# Edits to a minibinder against a Streptomyces Hsp90 ATPase activator homologue

The target was a Streptomyces protein annotated as containing an Activator of Hsp90 ATPase homologue 1/2-like C-terminal domain. The site lay at the end of the chain shown, on a helix rich in charged residues and the short tail that follows it.

Target sequence: MAEQIPPGTSTSHGDTHTVRFVVPLAHPEERVWLALTTPGGLRGWLAEAEVLQARLGGAVTLRWLNTKPATVVSGTVTAWDVERIVEYTVEVHGRMRFHIEPGGPPGSTVLRFTNEFRGTDDLRLDCLAGWHDHFTYLADFLDGRAADWAAWSRERWQDLRDRYEARDFGAT

Starting design, an 83-residue minibinder: LSPEFLREFIAFLRRHAATQSPEQLYLFVGDAALRAGGDDEALARAVFAQISAAVRADPELGRIFASPEFLRSFERQVRRKYR

Computed backbone of the complex, before any changes:
């Protein structure tokens, strides 16, 4: 698996799935906040924000750049607490909640992420791998290396997905 | 693992054996065993032994999992998880 991102977890109740990640980042909280809440930040690791009204109740429209054809989803900002919490709730991908905490070392951050959505078990595995892949890009973006979406390859995502699927056999 | 889940896991490993490296298949086994053990290293090792016996007995997989690299891969995963 990608070395810097601890593996995510998931729980399910019927067709409702919750995916969680805890991501340590060697960057201060204010840098992480900008990566999560500005169009320039989001494009560097996650998606193009075609609309982002940066306030509670604001509109958000995201275009995923790692799919062909590009998938566009819309929704609202459902939590907003500057440098601590942002939540976007959008079509298909559901509730995406980011909680920023100080890390142990000075100048570091722990990002706690939760994504709640309805879908198949295949979508759950797709999302575990997808968020793991995106959080690897987030670490790179904060280090000054924005994602080159034209060069995006499914290979890392597929490796992650296969490993999450294998892990599920131990959940019995 | 239950006998049902063990059979399903063997089938999963067989599907991937044609296209995945042996090292990747070893990681799949370790991932399942470590998940089953949780914080209990002894349980993880017991599940690993269960899966090991099954894959070594399987006519398609046995040769791949006979390598000493299989156990070495698992031991690296154990040290990383239970430091």
């Amino acid at each position: 698996m990608a070395e810097q991102i601890p593996p995510g977890t998931s729980t399910s109740h019927g067709d409702t799935h919750t995916v969680r990640f805890v991501v340590p980042l060697a960057h201060p909280e204010e840098r992480v906040w900008l990566a999560l809440t500005t169009p320039g930040g989001l494009r560097g690791w996650l998606a193009e924000a075609e609309v982002l009204q940066a306030r509670l109740g604001g509109a958000v429209t995201l275009r995923w750049l790692n799919t062909k054809p590009a998938t566009v989803v819309s929704g609202t900002v459902t939590a907003w607490d500057v440098e601590r919490i942002v939540e976007y709730t959008v079509e298909v991908h559901g509730r995406m909640r980011f909680h920023i905490e100080p890390g142990g070392p000075p100048g570091s951050t722990v990002l706690r992420f939760t994504n709640e959505f309805r879908g198949t078990d295949d979508l759950r595995l797709d999302c575990l791998a997808g968020w793991h892949d995106h959080f690897t890009y987030l670490a790179d973006f904060l280090d000054g290396r924005a994602a080159d979406w034209a060069a995006w390859s499914r290979e890392r995502w597929q490796d992650l997905r296969d490993r999450y699927e294998a892990r599920d056999f131990g959940a019995t | 693992l239950s006998p049902e889940f063990l059979r399903e896991f063997i089938a999963f490993l067989r599907r991937h054996a044609a296209t995945q490296s042996p090292e990747q298949l070893y990681l799949f086994v370790g991932d399942a065993a470590l998940r089953a053990g949780g914080d209990d290293e002894a349980l993880a090792r017991a599940v690993f032994a269960q899966i090991s016996a099954a894959v070594r007995a399987d006519p398609e997989l046995g040769r791949i999992f006979a390598s000493p690299e299989f156990l070495r891969s698992f031991e690296r995963q154990v040290r990383r998880k239970y430091r």

All structures and changes in binding described here were computed, and only experiments could confirm them.

The site ran from Asp159 to Thr172 of the target, and the starting binder met it with two helices. On binder helix 1, Phe5 lay against target Thr172, Phe9 and Phe12 shared target Ala166 and Phe169, and His16 touched target Asp162. On binder helix 2, Leu27, Phe28, Asp31, Arg35 and Ala36 followed the target from Asp162 to Ala171. Each step was made on the best design so far, called the current lead, and was judged against it.

## Step 1: F28L

F28L sharply decreased predicted affinity. In the starting design, Phe28 on binder helix 2 rested on target Asp162, Arg163 and Ala166, whereas the leucine variant could not be placed reliably on the target. Leucine is also hydrophobic, but it probably could not cover the small alanine and its neighbours as a broad, flat ring did. The edit was dropped.

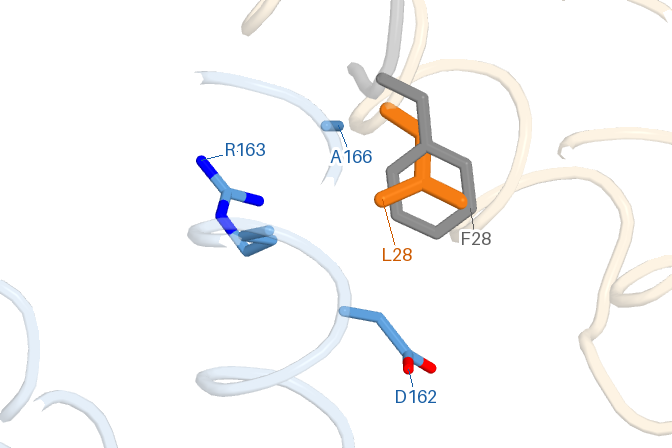
Binder edit F28L beside target Asp162, Arg163 and Ala166, with the old side chain in gray, the new one in orange and target residues in blue. Only one of the repeated predictions is pictured each time, with dashes for its possible hydrogen bonds; the discussion ignores those that don't recur across predictions.

## Step 2: Q24F

With Q24F, predicted affinity fell steeply. Gln24, on binder helix 2, had only grazed target Asp159 and Arg163, and its replacement left no well-defined complex. A bulky nonpolar ring may be a poor neighbour for these charged residues, since it cannot hydrogen-bond as glutamine does. Gln24 stayed.

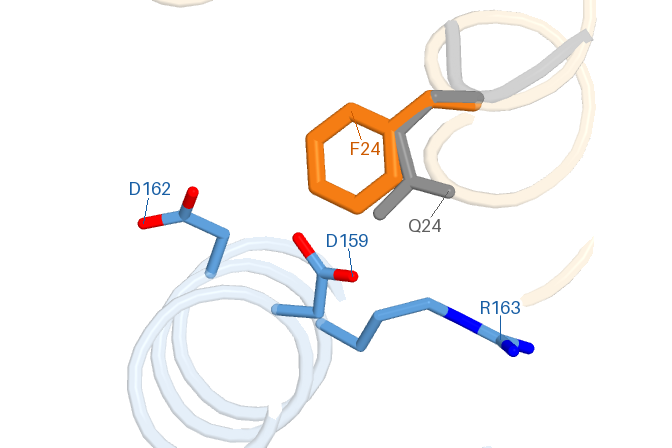
Binder edit Q24F, laid onto the earlier design's pose, near target Asp159, Asp162 and Arg163.

## Step 3: F9M/F28L

The pair F9M/F28L brought a large decrease in predicted affinity. It removed a ring from each of the two binder helices: Phe9 had contacted target Ala166 and Phe169, and Phe28 had also covered Ala166. The variant had no dependable binding mode and was set aside. Because F28L was already damaging alone, the effect of methionine at position 9 remained unknown.

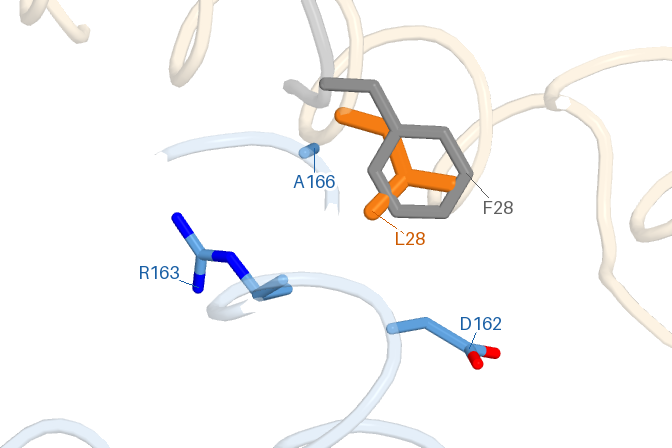
The binder's F28L edit with target Asp162, Arg163 and Ala166.

## Step 4: D31I/R35I

Predicted affinity decreased greatly with D31I/R35I, and the starting design remained the current lead. On binder helix 2, Asp31 had formed a salt bridge with target Arg163 and touched Arg167, while binder Arg35 lay along target Arg167, Gly170 and Ala171. With two branched, nonpolar side chains a helical turn apart, the binder's placement became uncertain. Either edit, or their combination, could have been responsible.

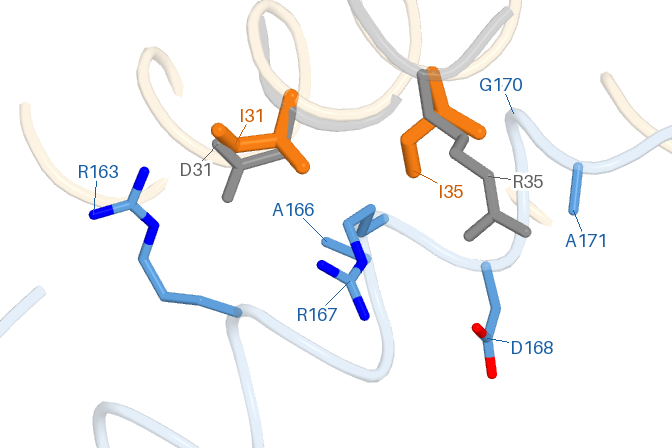
Binder edits D31I/R35I, overlaid on the earlier pose, with target Arg163, Ala166, Arg167, Asp168, Gly170 and Ala171.

## Step 5: F12L

F12L lowered predicted affinity by a wide margin. From binder helix 1, Phe12 had spanned target Glu165, Ala166 and Phe169, but no convincing complex emerged with leucine. The smaller side chain presumably lacked the reach, or the aromatic contact with target Phe169, that the ring supplied. Phe12 was retained.

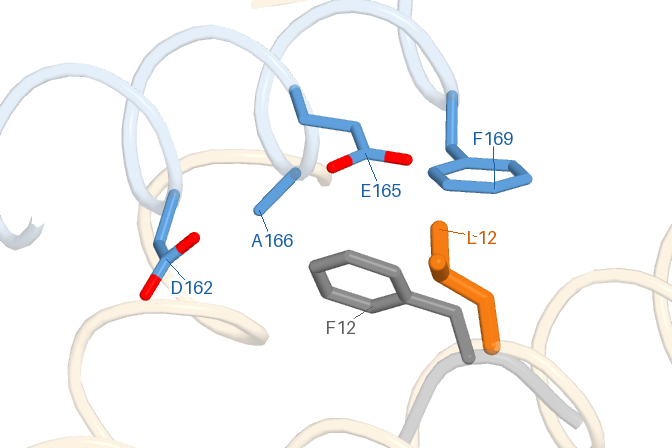
Binder edit F12L, superimposed on the earlier pose, facing target Asp162, Glu165, Ala166 and Phe169.

## Step 6: F28N

A large loss of predicted affinity followed F28N, which was not kept. A short polar amide replaced the binder ring that had covered target Asp162, Arg163 and Ala166, and the binder no longer docked in a credible way. Both leucine and asparagine had now fared badly here, suggesting that the size and shape of the ring mattered.

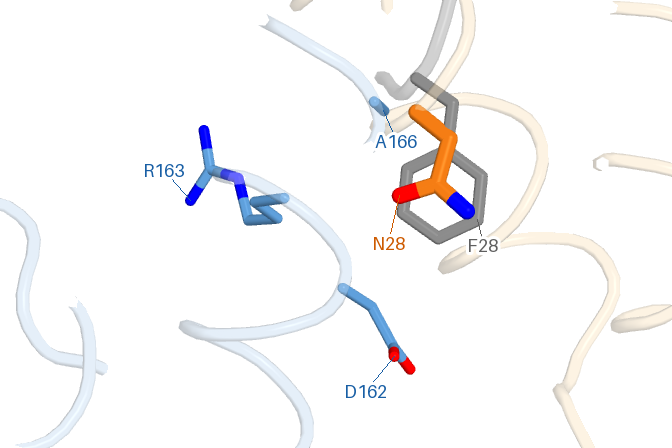
Binder edit F28N next to target Asp162, Arg163 and Ala166.

## Step 7: R35A

R35A increased predicted affinity. Arg35 on binder helix 2 had held its positive charge close to that of target Arg167. Alanine kept contact with target Arg167 and Gly170, though it no longer reached Ala171. Elsewhere, binder Gln20 lost its hydrogen bond to target Asp162. Relief of charge repulsion probably outweighed these losses, and the variant became the current lead.

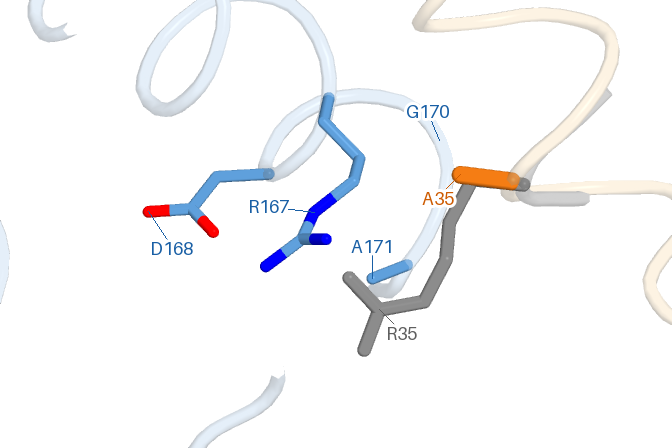
Binder edit R35A alongside target Arg167, Asp168, Gly170 and Ala171.

## Step 8: H16Y

Adding H16Y caused a steep decrease in predicted affinity. His16 on binder helix 1 had sat against target Asp162, and the tyrosine variant gave no trustworthy arrangement of the two chains. The compact, polar imidazole may fit beside this carboxylate better than a larger phenol ring. The current lead kept His16.

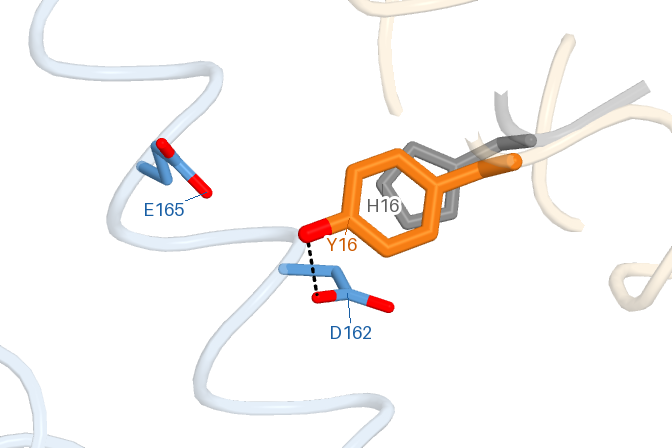
Binder edit H16Y near target Asp162 and Glu165.

## Step 9: F28Y

Predicted affinity was essentially unchanged by F28Y. Binder Tyr28 covered target Asp162, Arg163 and Ala166 just as phenylalanine had, and a salt bridge appeared between binder Arg15 and target Glu165. Set against leucine and asparagine, this supported the idea that position 28 needed an aromatic ring. The extra hydroxyl brought no clear benefit, so Phe28 stayed.

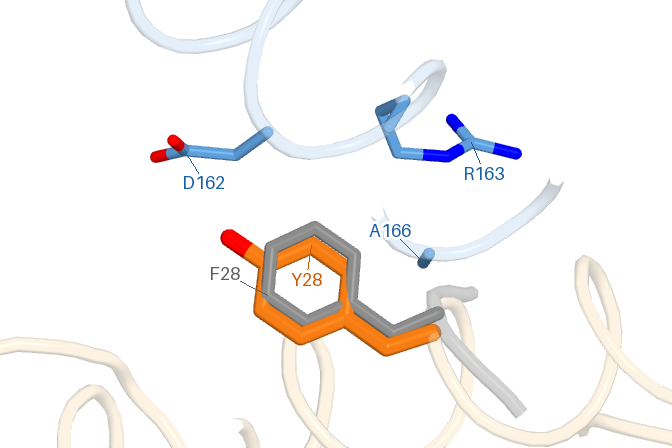
Binder edit F28Y with target Asp162, Arg163 and Ala166.

## Step 10: H16D/A36I

Together, H16D/A36I strongly decreased predicted affinity. Binder His16 had touched target Asp162, and binder Ala36 on helix 2 had rested on target Gly170. The variant's position was too uncertain to show new contacts. Aspartate may have repelled target Asp162, and isoleucine may have crowded the close approach to the glycine, but the two effects could not be separated. Neither edit was carried forward.

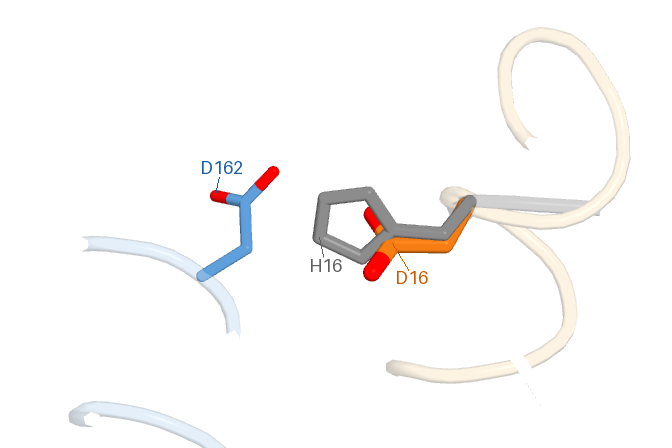
The binder's H16D edit, laid onto the earlier pose, beside target Asp162.

## Step 11: F9Y

After F9Y, predicted affinity was far lower. Phe9 on binder helix 1 had nestled against target Ala166 and Phe169, and one added hydroxyl was enough to leave the complex poorly defined. This nonpolar patch probably offered the hydroxyl too little room or no hydrogen-bond partner. The same exchange had been tolerated at binder position 28, so the two rings were not equivalent. Phe9 remained.

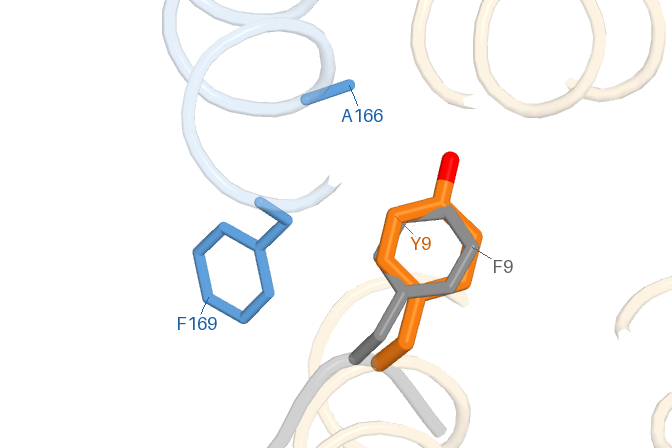
Binder edit F9Y facing target Ala166 and Phe169.

## Step 12: L1Y

L1Y produced a large drop in predicted affinity and was discarded. Leu1, in the loop at the binder's N-terminus, had only brushed target Phe169, yet the tyrosine variant could not be docked reliably. So slight a contact did not explain so large a change.

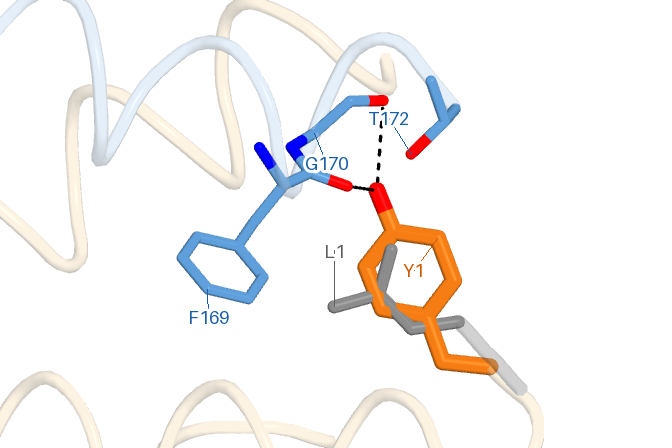
Binder edit L1Y near target Phe169, Gly170 and Thr172.

## Step 13: E8L/D31W

Predicted affinity decreased sharply with E8L/D31W. Glu8 on binder helix 1 had made marginal contact with target Phe169, while binder Asp31 lay against target Arg163 and Arg167, pairing its charge with the former. No clear binding mode remained. Tryptophan may have been too bulky between the arginines, although a contribution from E8L could not be excluded. The current lead stood.

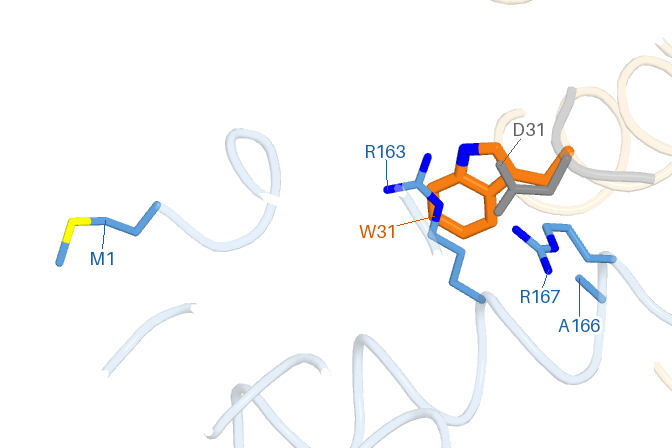
The binder's D31W edit with target Met1, Arg163, Ala166 and Arg167.

## Step 14: F9Y/D31Q

F9Y/D31Q left predicted affinity far below that of the current lead. The edits altered the binder ring facing target Ala166 and Phe169 and removed the charge that had paired with target Arg163. The resulting complex was unreliable, and neither edit was kept. F9Y alone had caused a large loss, so this step said little about glutamine at position 31.

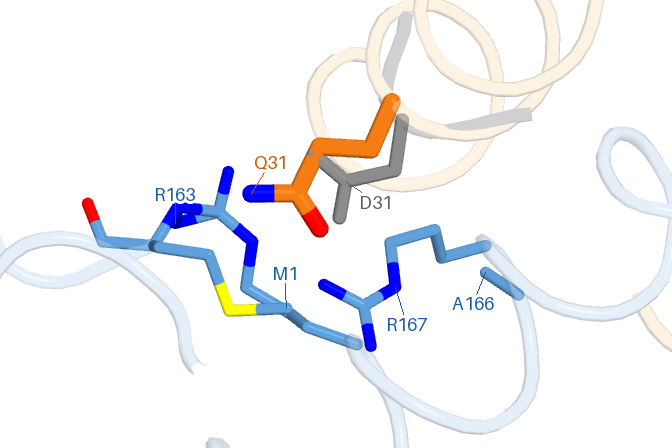
The binder's D31Q edit, overlaid on the earlier pose, with target Met1, Arg163, Ala166 and Arg167.

## Step 15: F5K

With F5K, predicted affinity increased. Phe5 on binder helix 1 had leaned on target Thr172, whereas lysine only skimmed target Phe169. These contacts did not account for the gain, though a flexible, charged side chain may suit the edge of the interface better than a hydrophobic ring. F5K joined R35A in the current lead.

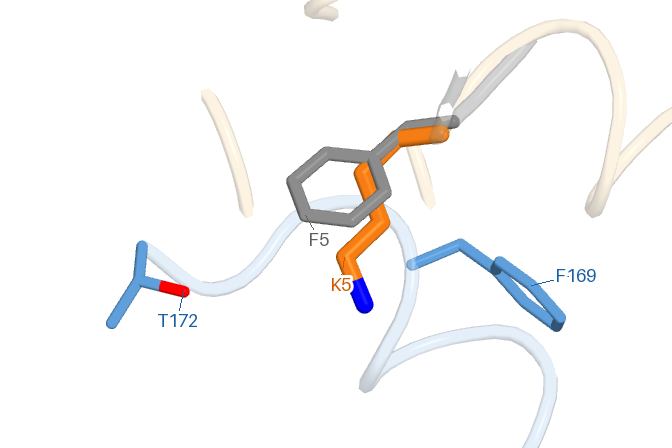
Binder edit F5K beside target Phe169 and Thr172.

## Step 16: L1M/D31I

L1M/D31I raised predicted affinity, and both edits were kept. Binder Met1 settled against target Phe169, which leucine had hardly reached. Binder Ile31 gave up the salt bridge but lay against target Arg163, Ala166 and Arg167, and binder Gln24 gained a hydrogen bond to target Asp159.

Isoleucine plausibly suited the nonpolar surface formed by the alanine and the arginine stems, but neither edit was tested alone. D31I had also been part of the large loss in step 4, so that loss probably depended on R35I or on other differences between the two variants.

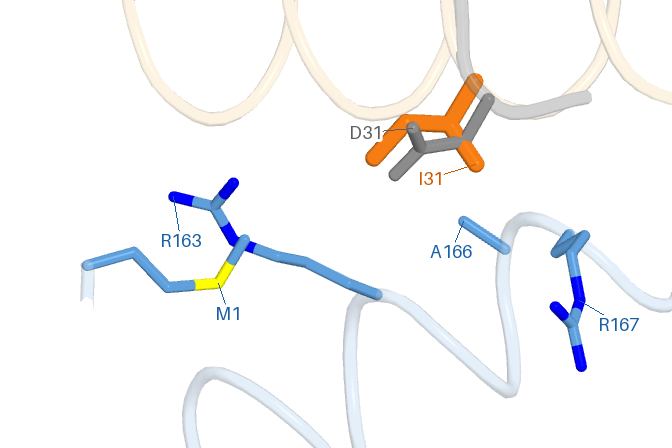
The binder's D31I edit with target Met1, Arg163, Ala166 and Arg167.

## The best design: L1M/F5K/D31I/R35A

The highest-ranked sequence was: MSPEKLREFIAFLRRHAATQSPEQLYLFVGIAALAAGGDDEALARAVFAQISAAVRADPELGRIFASPEFLRSFERQVRRKYR

Its predicted affinity was far above that of the starting design, and its interface was modelled with confidence. Binder Phe9, Phe12 and Phe28 still surrounded target Ala166. In this complex, binder Lys5 also hydrogen-bonded to the backbone of target Ala171, binder Glu8 lay against target Phe169, and binder Arg15 formed a salt bridge with target Glu165.

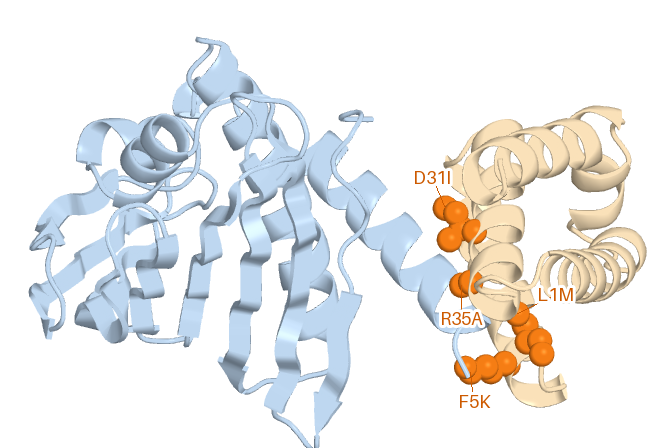
The whole final complex, with the target in pale blue, the binder in pale orange and the side chains changed by L1M/F5K/D31I/R35A as orange spheres.

## What this target wants from a binder

Despite the site's many charges, the predictions favored an aromatic core around target Ala166 and Phe169, with phenylalanine at binder positions 9 and 12 and either phenylalanine or tyrosine at 28. Near target Asp159 and Asp162, they preferred the binder's polar Gln24 and His16 to the larger rings tried there.

Facing target Arg167 and Gly170, they favored a small, neutral alanine over arginine at binder position 35, with Ala36 retained beside it. Ile31 and Met1 were favored as a pair in a binder already carrying Ala35 and Lys5, where the salt bridge to target Arg163 was dispensable. At binder position 5, lysine was preferred to phenylalanine.

The predictions argued against smaller, nonaromatic side chains at binder positions 12 and 28, tyrosine at 1, 9 or 16, phenylalanine at 24, and a positive charge next to target Arg167. Binder Leu8, Met9, Asp16, Trp31, Gln31, Ile35 and Ile36 appeared only in unfavorable pairs of edits, so their individual effects remained unresolved.